Side-chain swaps in a minibinder against LSm6

The target was the U6 snRNA-associated Sm-like protein LSm6 from Pezizales, possibly a single domain of it, and the binder was an 85-residue miniprotein.

Target sequence: MSSPQPETSSAGDSKDPSTFLTQILNSPITIKLNSGAHYKGDLQSVDGFMNIALENAVEYPGGRKWGDVFIRGNNVLYISQD

Starting binder: SPFHPSEKDLARIKKVMDKHGLDGDKVIDAIMTGDESLSEKEMVRIRDALNDALDIAEAEGDKSLIRSIRYLFFLLIYIGYLKNN

Predicted starting complex, target first:
């Protein structure tokens, strides 16, 4: 998996789809899935077409700890920052 | 240069959206322009249609169509992020 190259832009527009994920890298996030489950974890990496890696991931409901989780974007309903 | 789905791929995706009761032309335009006025119910229906299209594309081995559908999923995730942040 190739990592997105970090852009050094400090003034990136949050409405730019090409940079929004790099702006939230290493941040705690929630990923809500189509299934109704969600994961909370730290965004470790994203490629440009939907592959998302979370670190320290906890699945809800239930609170099951998964560690590192790999999520394909077609299963994602949305992402939000915590 | 940024990836852009081909006209042929978009036409196929629109047909699947139409089968799901969506206006494929309007939906593709909304996704491609980042239209934050899409409701959560609409986005769920769009995602269901895109997953159906993805299943078809994967069964056919159509790599271009798969890539185009995945790009639209990415844009939908971005719209959802904008609406919830």
């Amino acid at each position: 998996m190739s990592s997105p190259q970090p852009e050094t832009s400090s003034a990136g527009d949050s409405k730019d789809p090409s940079t929004f994920l790099t702006q939230i890298l290493n941040s705690p996030i929630t990923i809500k899935l189509n299934s109704g489950a969600h994961y909370k974890g730290d965004l470790q990496s994203v490629d440009g077409f939907m592959n998302i890696a979370l670190e320290n991931a906890v699945e809800y409901p239930g609170g099951r700890k998964w560690g590192d989780v790999f999520i394909r974007g077609n299963n994602v309903l949305y992402i939000s920052q915590d | 240069s940024p990836f852009h789905p081909s006209e042929k791929d978009l036409a196929r995706i629109k047909k699947v959206m139409d089968k799901h009761g969506l206006d494929g032309d309007k939906v593709i335009d909304a996704i491609m322009t980042g239209d934050e006025s899409l409701s959560e119910k609409e986005m769920v229906r769009i995602r269901d249609a895109l997953n159906d299209a993805l299943d078809i594309a994967e069964a056919e081995g159509d790599k271009s169509l798969i890539r185009s559908i995945r790009y639209l999923f990415f844009l939908l995730i971005y719209i959802g992020y904008l609406k919830n942040n």

The site took in a target loop from S14 to S18, helical residues F20, L21 and I24, loop residues N34, F49 and M50's neighbourhood, and the stretch from G73 to Q81, which ends in a strand. The binder faced it mainly with helices 3 and 4. All structures and outcomes here were computed, not measured, and may not reflect real binding.

1. The opening round paired E58D in helix 3 with R67Y in helix 4. The old side chains only grazed target R72 and F49, respectively. Once the swaps were made, predicted binding stayed about the same, and the starting design remained the current lead. Neither new residue made a lasting contact, suggesting that both lay outside the working interface.

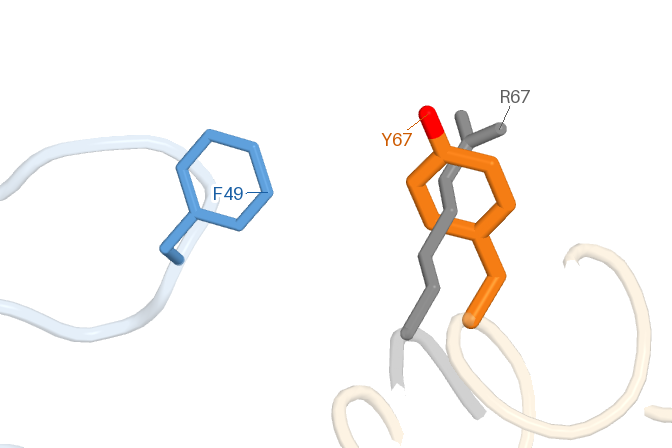
R67Y near target F49, with the old side chain in gray, the new one in orange and target residues in blue. Each close-up shows one of several predicted models, with close polar atoms joined by dashes; the text goes by what most predictions agree on, which may be fewer bonds.

2. L75I and Y78V both fell in helix 4. Binder L75 rested on target P17, while binder Y78 lay against K15, D16, P17 and F20 and hydrogen-bonded to the backbone of K15 and D16. Predicted affinity dropped, and the pair was discarded. No reliable pose emerged. Valine lacks tyrosine's reach and hydroxyl, but either swap could have been responsible.

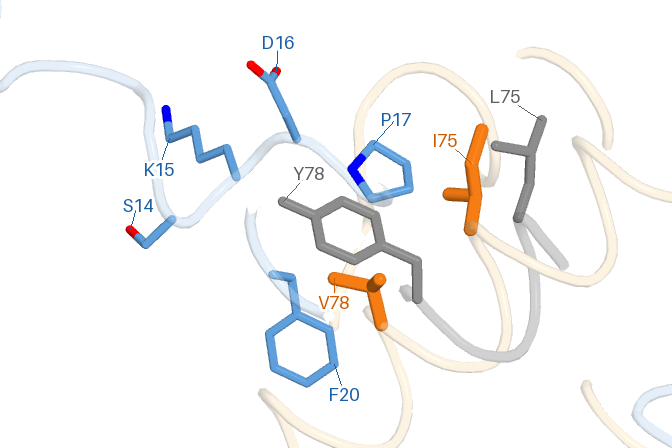
Y78V and L75I beside target S14 to P17 and F20.

3. Y78L changed only that tyrosine, the binder's partner for the K15 to P17 loop. The prediction flagged a loss of affinity, and the swap was not kept. The binder could not be placed with confidence, which suggested that greasy bulk alone did not replace the ring and its hydrogen bonds here.

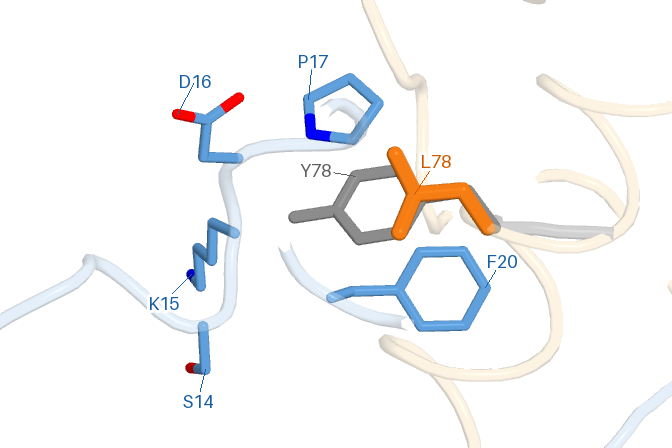
Y78L, laid onto the earlier design's pose, with target S14 to P17 and F20.

4. Y81Q replaced the helix 4 tyrosine that sat against target F20 and I24. Relative to the current lead, it weakened the modelled association and was dropped. The pose became uncertain. A flexible, polar amide was probably a poor partner for those hydrophobic side chains.

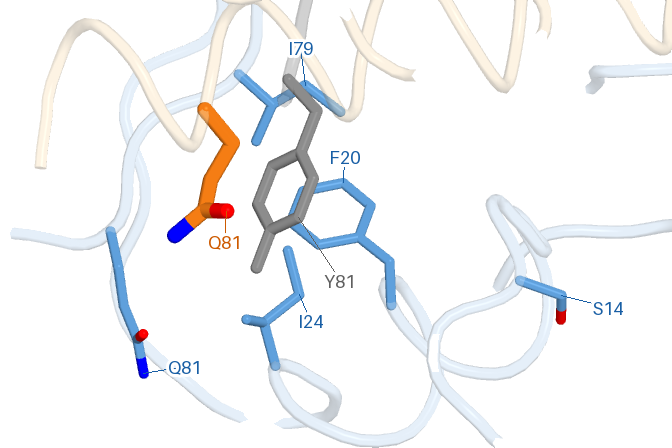
Y81Q with target F20, I24, I79 and Q81.

5. Y78W and Y81M changed both tyrosines, one facing the target loop and the other facing F20 and I24. Together they undermined the predicted interaction and were set aside. There was no dependable pose to inspect. Tryptophan lacks the hydroxyl and methionine the ring, but their effects could not be separated.

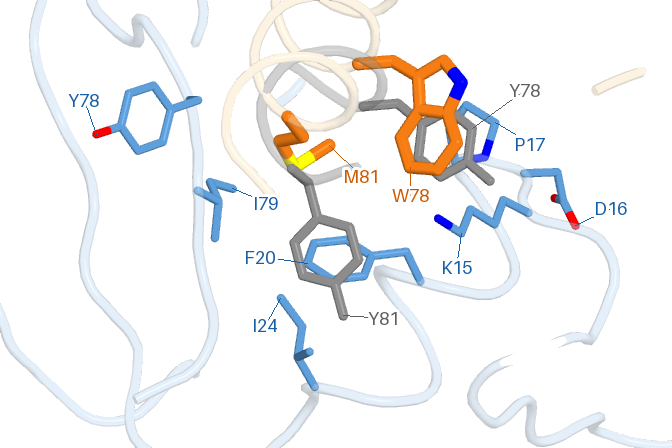
Y78W and Y81M with target K15 to P17, F20 and I24.

6. Y78I put a branched aliphatic residue in place of the ring that met target K15 to P17 and F20. Its computed effect on binding was a reduction, so the tyrosine stayed. As with leucine, no convincing pose was found; this design apparently relied on the tyrosine's hold on the loop.

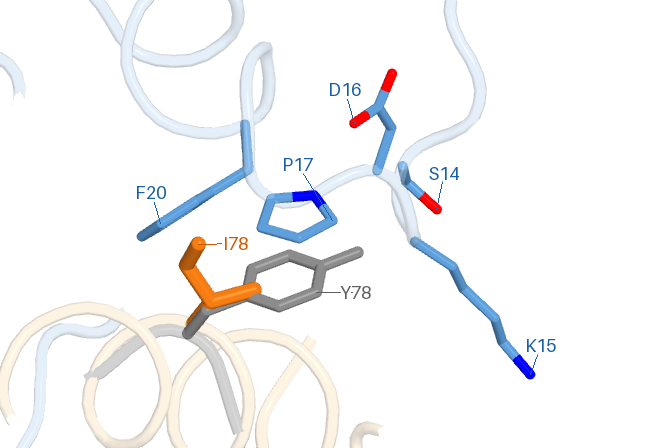
Y78I, laid onto the earlier design's pose, with target S14 to P17 and F20.

7. Y81G removed the side chain covering target F20 and I24. Once it was gone, the predicted interaction was weaker, and the starting design still led. Docking was again uncertain. Glycine would leave the hydrophobic patch bare and might also loosen helix 4.

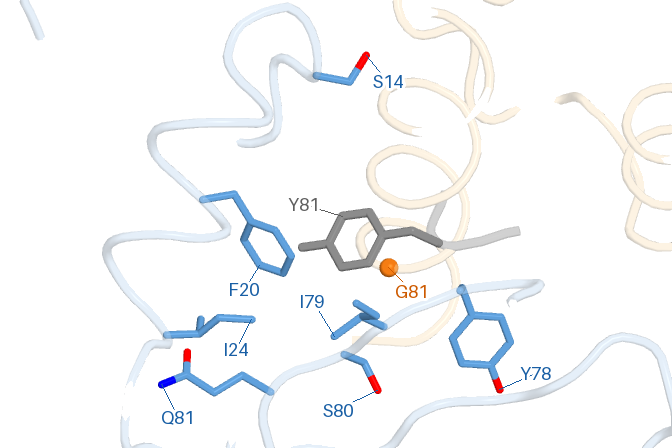
Y81G with target F20, I24 and Y78 to Q81.

8. R47I came with Y81F. In helix 3, binder R47 hydrogen-bonded to target N34 and the V76 backbone and leaned on V76 and L77; binder Y81 covered F20 and I24. Predicted affinity improved greatly, and this became the current lead. I47 nestled against N34 and L77, while F81 kept the tyrosine's partners and added target Q81. Shedding a charge and a hydroxyl may have made both surfaces easier to bury, though neither swap could be credited alone.

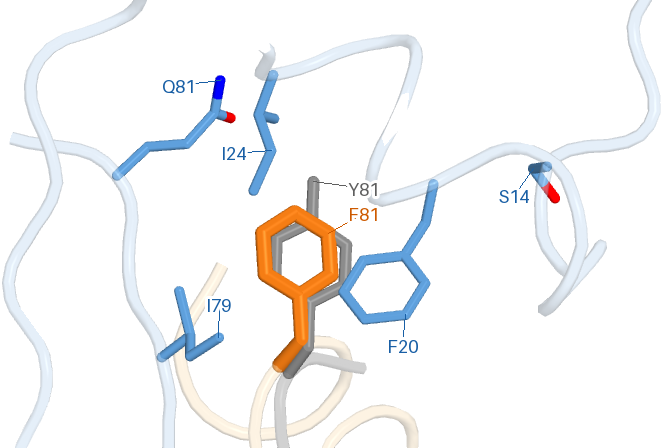
Y81F with target F20, I24, I79 and Q81.

9. E58Y and F81I were tried on the new lead. Binder E58 had no persistent contact, whereas F81 touched target F20, I24 and Q81. The prediction flagged a large affinity loss, and neither was kept. No trustworthy pose remained. Losing the ring was the likelier cause, given the earlier results at 81, but E58Y could have contributed.

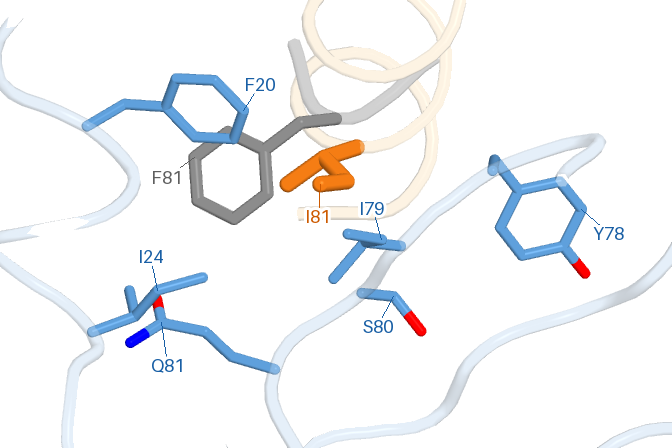
F81I, laid onto the earlier design's pose, with target F20, I24 and Y78 to Q81.

10. V44N made a polar residue of the helix 3 valine that touched target N34 and L77. Against the current lead, it weakened the predicted association and was discarded. The asparagine only skimmed those residues, and binder L82 lost contact with target K15. L77 probably needed a nonpolar neighbour at this position.

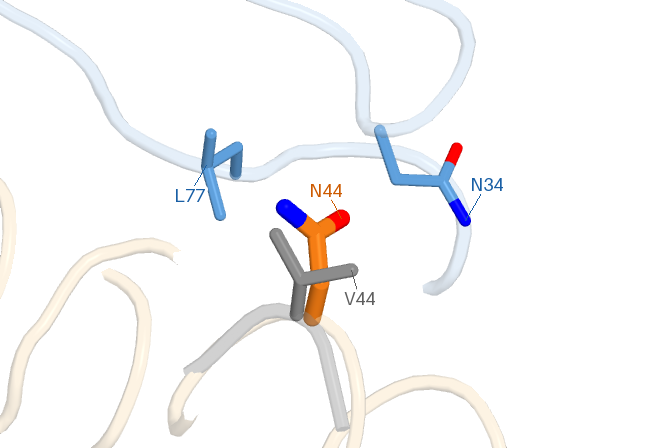
V44N with target N34 and L77.

11. F74L and Y78I removed two rings from helix 4. Binder F74 touched target P4, P17, F20, L21 and M50, and binder Y78 still held the loop and F20. The modelled interaction was essentially undisturbed, and the lead did not change. L74 met P17 and G48, and I78 met P17 and F20 without the hydrogen bonds. Binder Y71 and F73 picked up target P17 and M50, respectively, while binder L82 let go of K15. This repacking, or the swaps from round 8, may explain why Y78I was now tolerated.

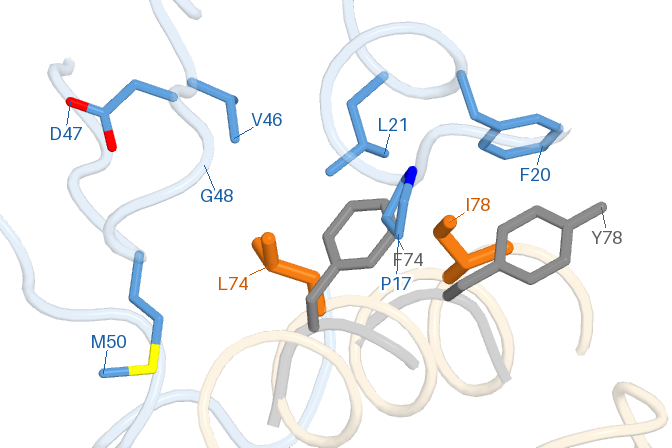
F74L and Y78I with target P17, F20, L21, G48 and M50.

12. L54A shortened a helix 3 leucine that had touched target N74 in the starting design but had no stable contact in the current lead. The computed effect on binding was a reduction, so leucine stayed. Alanine made no stable contact either, and binder L82 lost target K15. The local contacts did not explain the result.

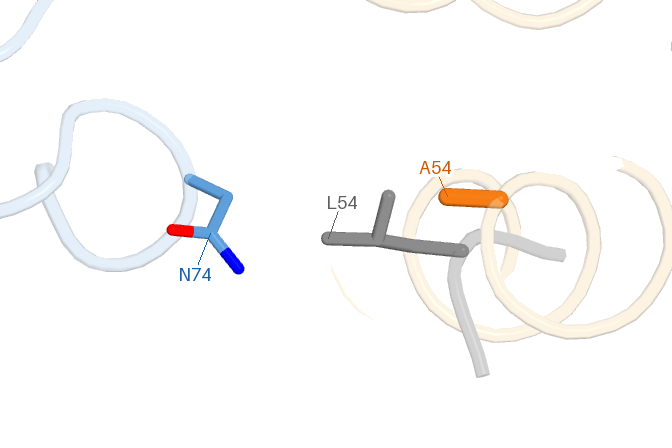
L54A near target N74.

13. M43F and L54S both lay in helix 3, where M43 just brushed target L77 and L54 had no regular partner. Once they were made, the predicted interaction was far weaker, and both were dropped. The binder had no reliable placement. Shrinking L54 had already been unfavourable, and the added ring may have crowded its surroundings, but the cause stayed unresolved.

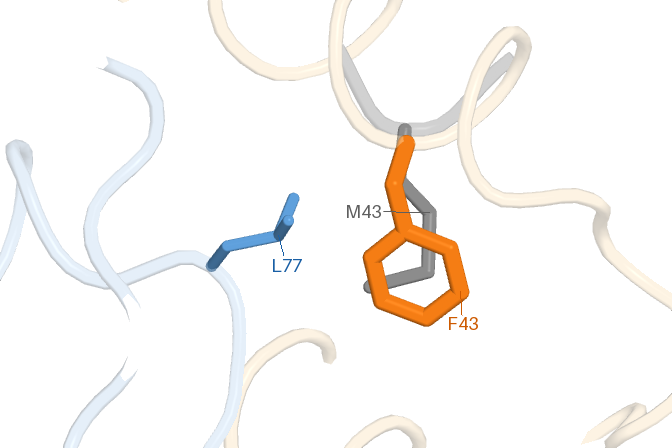
M43F near target L77.

14. I47N exchanged the isoleucine lying against target N34 and L77 for an amide of similar size. Predicted affinity improved, and the variant became the current lead. N47 retained that packing and hydrogen-bonded to N34 and to the backbone of N74 and V76. It probably combined isoleucine's compact, uncharged fit with the kind of polar pairing arginine had offered.

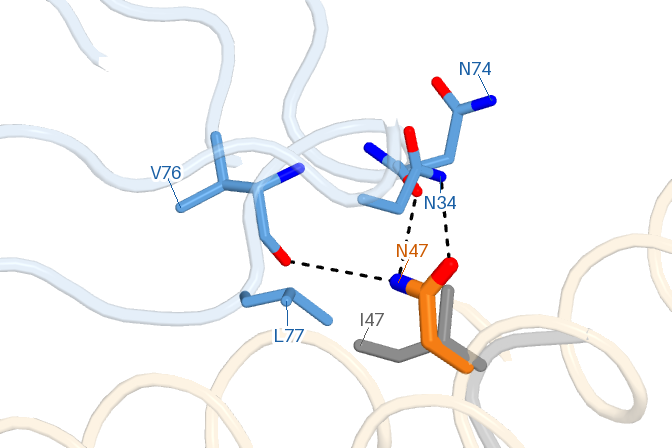
I47N with target N34, N74, V76 and L77.

15. G80S and F81V altered neighbours in helix 4. Binder G80 lightly touched target Y78 and I79, and F81 covered F20 and I24. The prediction flagged a steep loss of affinity, and the lead stood. No credible pose was obtained. Valine was probably too short for the patch, and serine may have crowded the target strand.

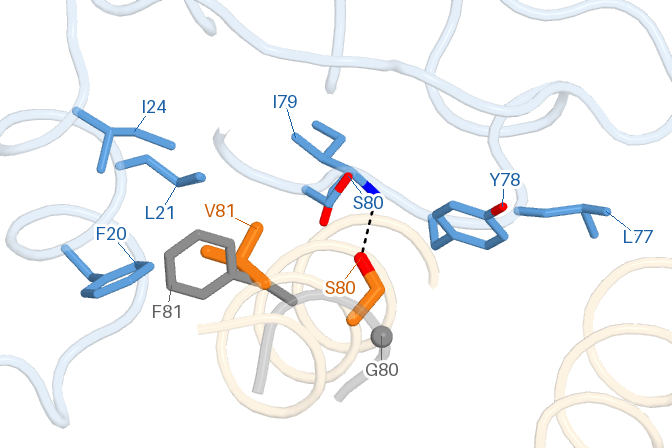
F81V and G80S with target F20, I24, Y78 and I79.

16. V44L came with N85E. Binder V44 rested on target L77, while the terminal N85 touched S80 and hydrogen-bonded to the Q81 backbone. Relative to the current lead, the pair strengthened the predicted association and was kept. L44 reached both N34 and L77, and binder E40 gained contact with L77 as N47 gave it up. E85 only grazed target S14. Fuller packing around L77 was a plausible reason, although neither swap was tested alone.

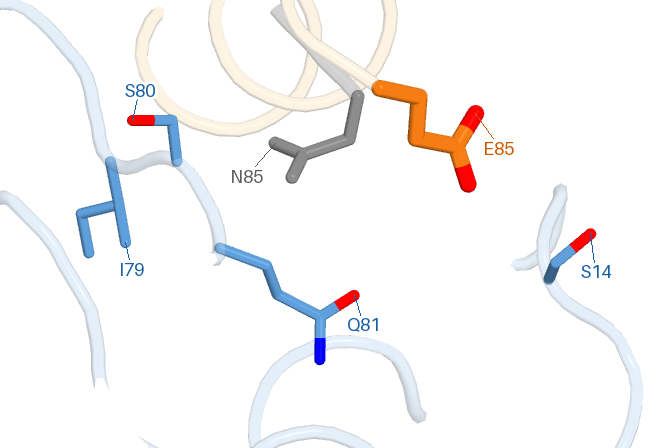
N85E with target S14, I79, S80 and Q81.

The round 16 design was the best overall. It carried V44L, R47N, Y81F and N85E, had a confidently modelled interface, and was predicted to bind far better than the start.

Final binder: SPFHPSEKDLARIKKVMDKHGLDGDKVIDAIMTGDESLSEKEMLRINDALNDALDIAEAEGDKSLIRSIRYLFFLLIYIGFLKNE

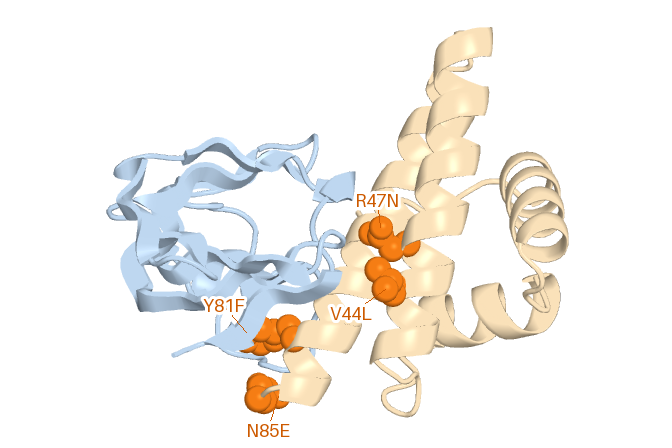
The final complex, with the target in pale blue, the binder in pale orange and side chains that differ from the start as orange spheres.

For this target, the predictions favoured an aromatic face on helix 4. Binder position 81 did best with phenylalanine over target F20 and I24, and every variant without a ring there fared worse. Binder F74 covered P17, F20, L21 and M50, while binder Y78 added hydrogen bonds to the loop backbone. Those two rings proved replaceable together in a later lead, but without gain.

On helix 3, the predictions favoured a nonpolar residue such as leucine at 44, against target L77, and asparagine at 47, pairing with N34 and the nearby backbone. In the final model, binder N51 also hydrogen-bonded to target N74, and binder E36 and E40 formed salt bridges with K15 and K32, respectively, though none of those three positions was varied. The changes to avoid were losing the ring at 81, replacing binder Y78 on its own with an aliphatic residue, putting a polar amide at 44 and shortening L54.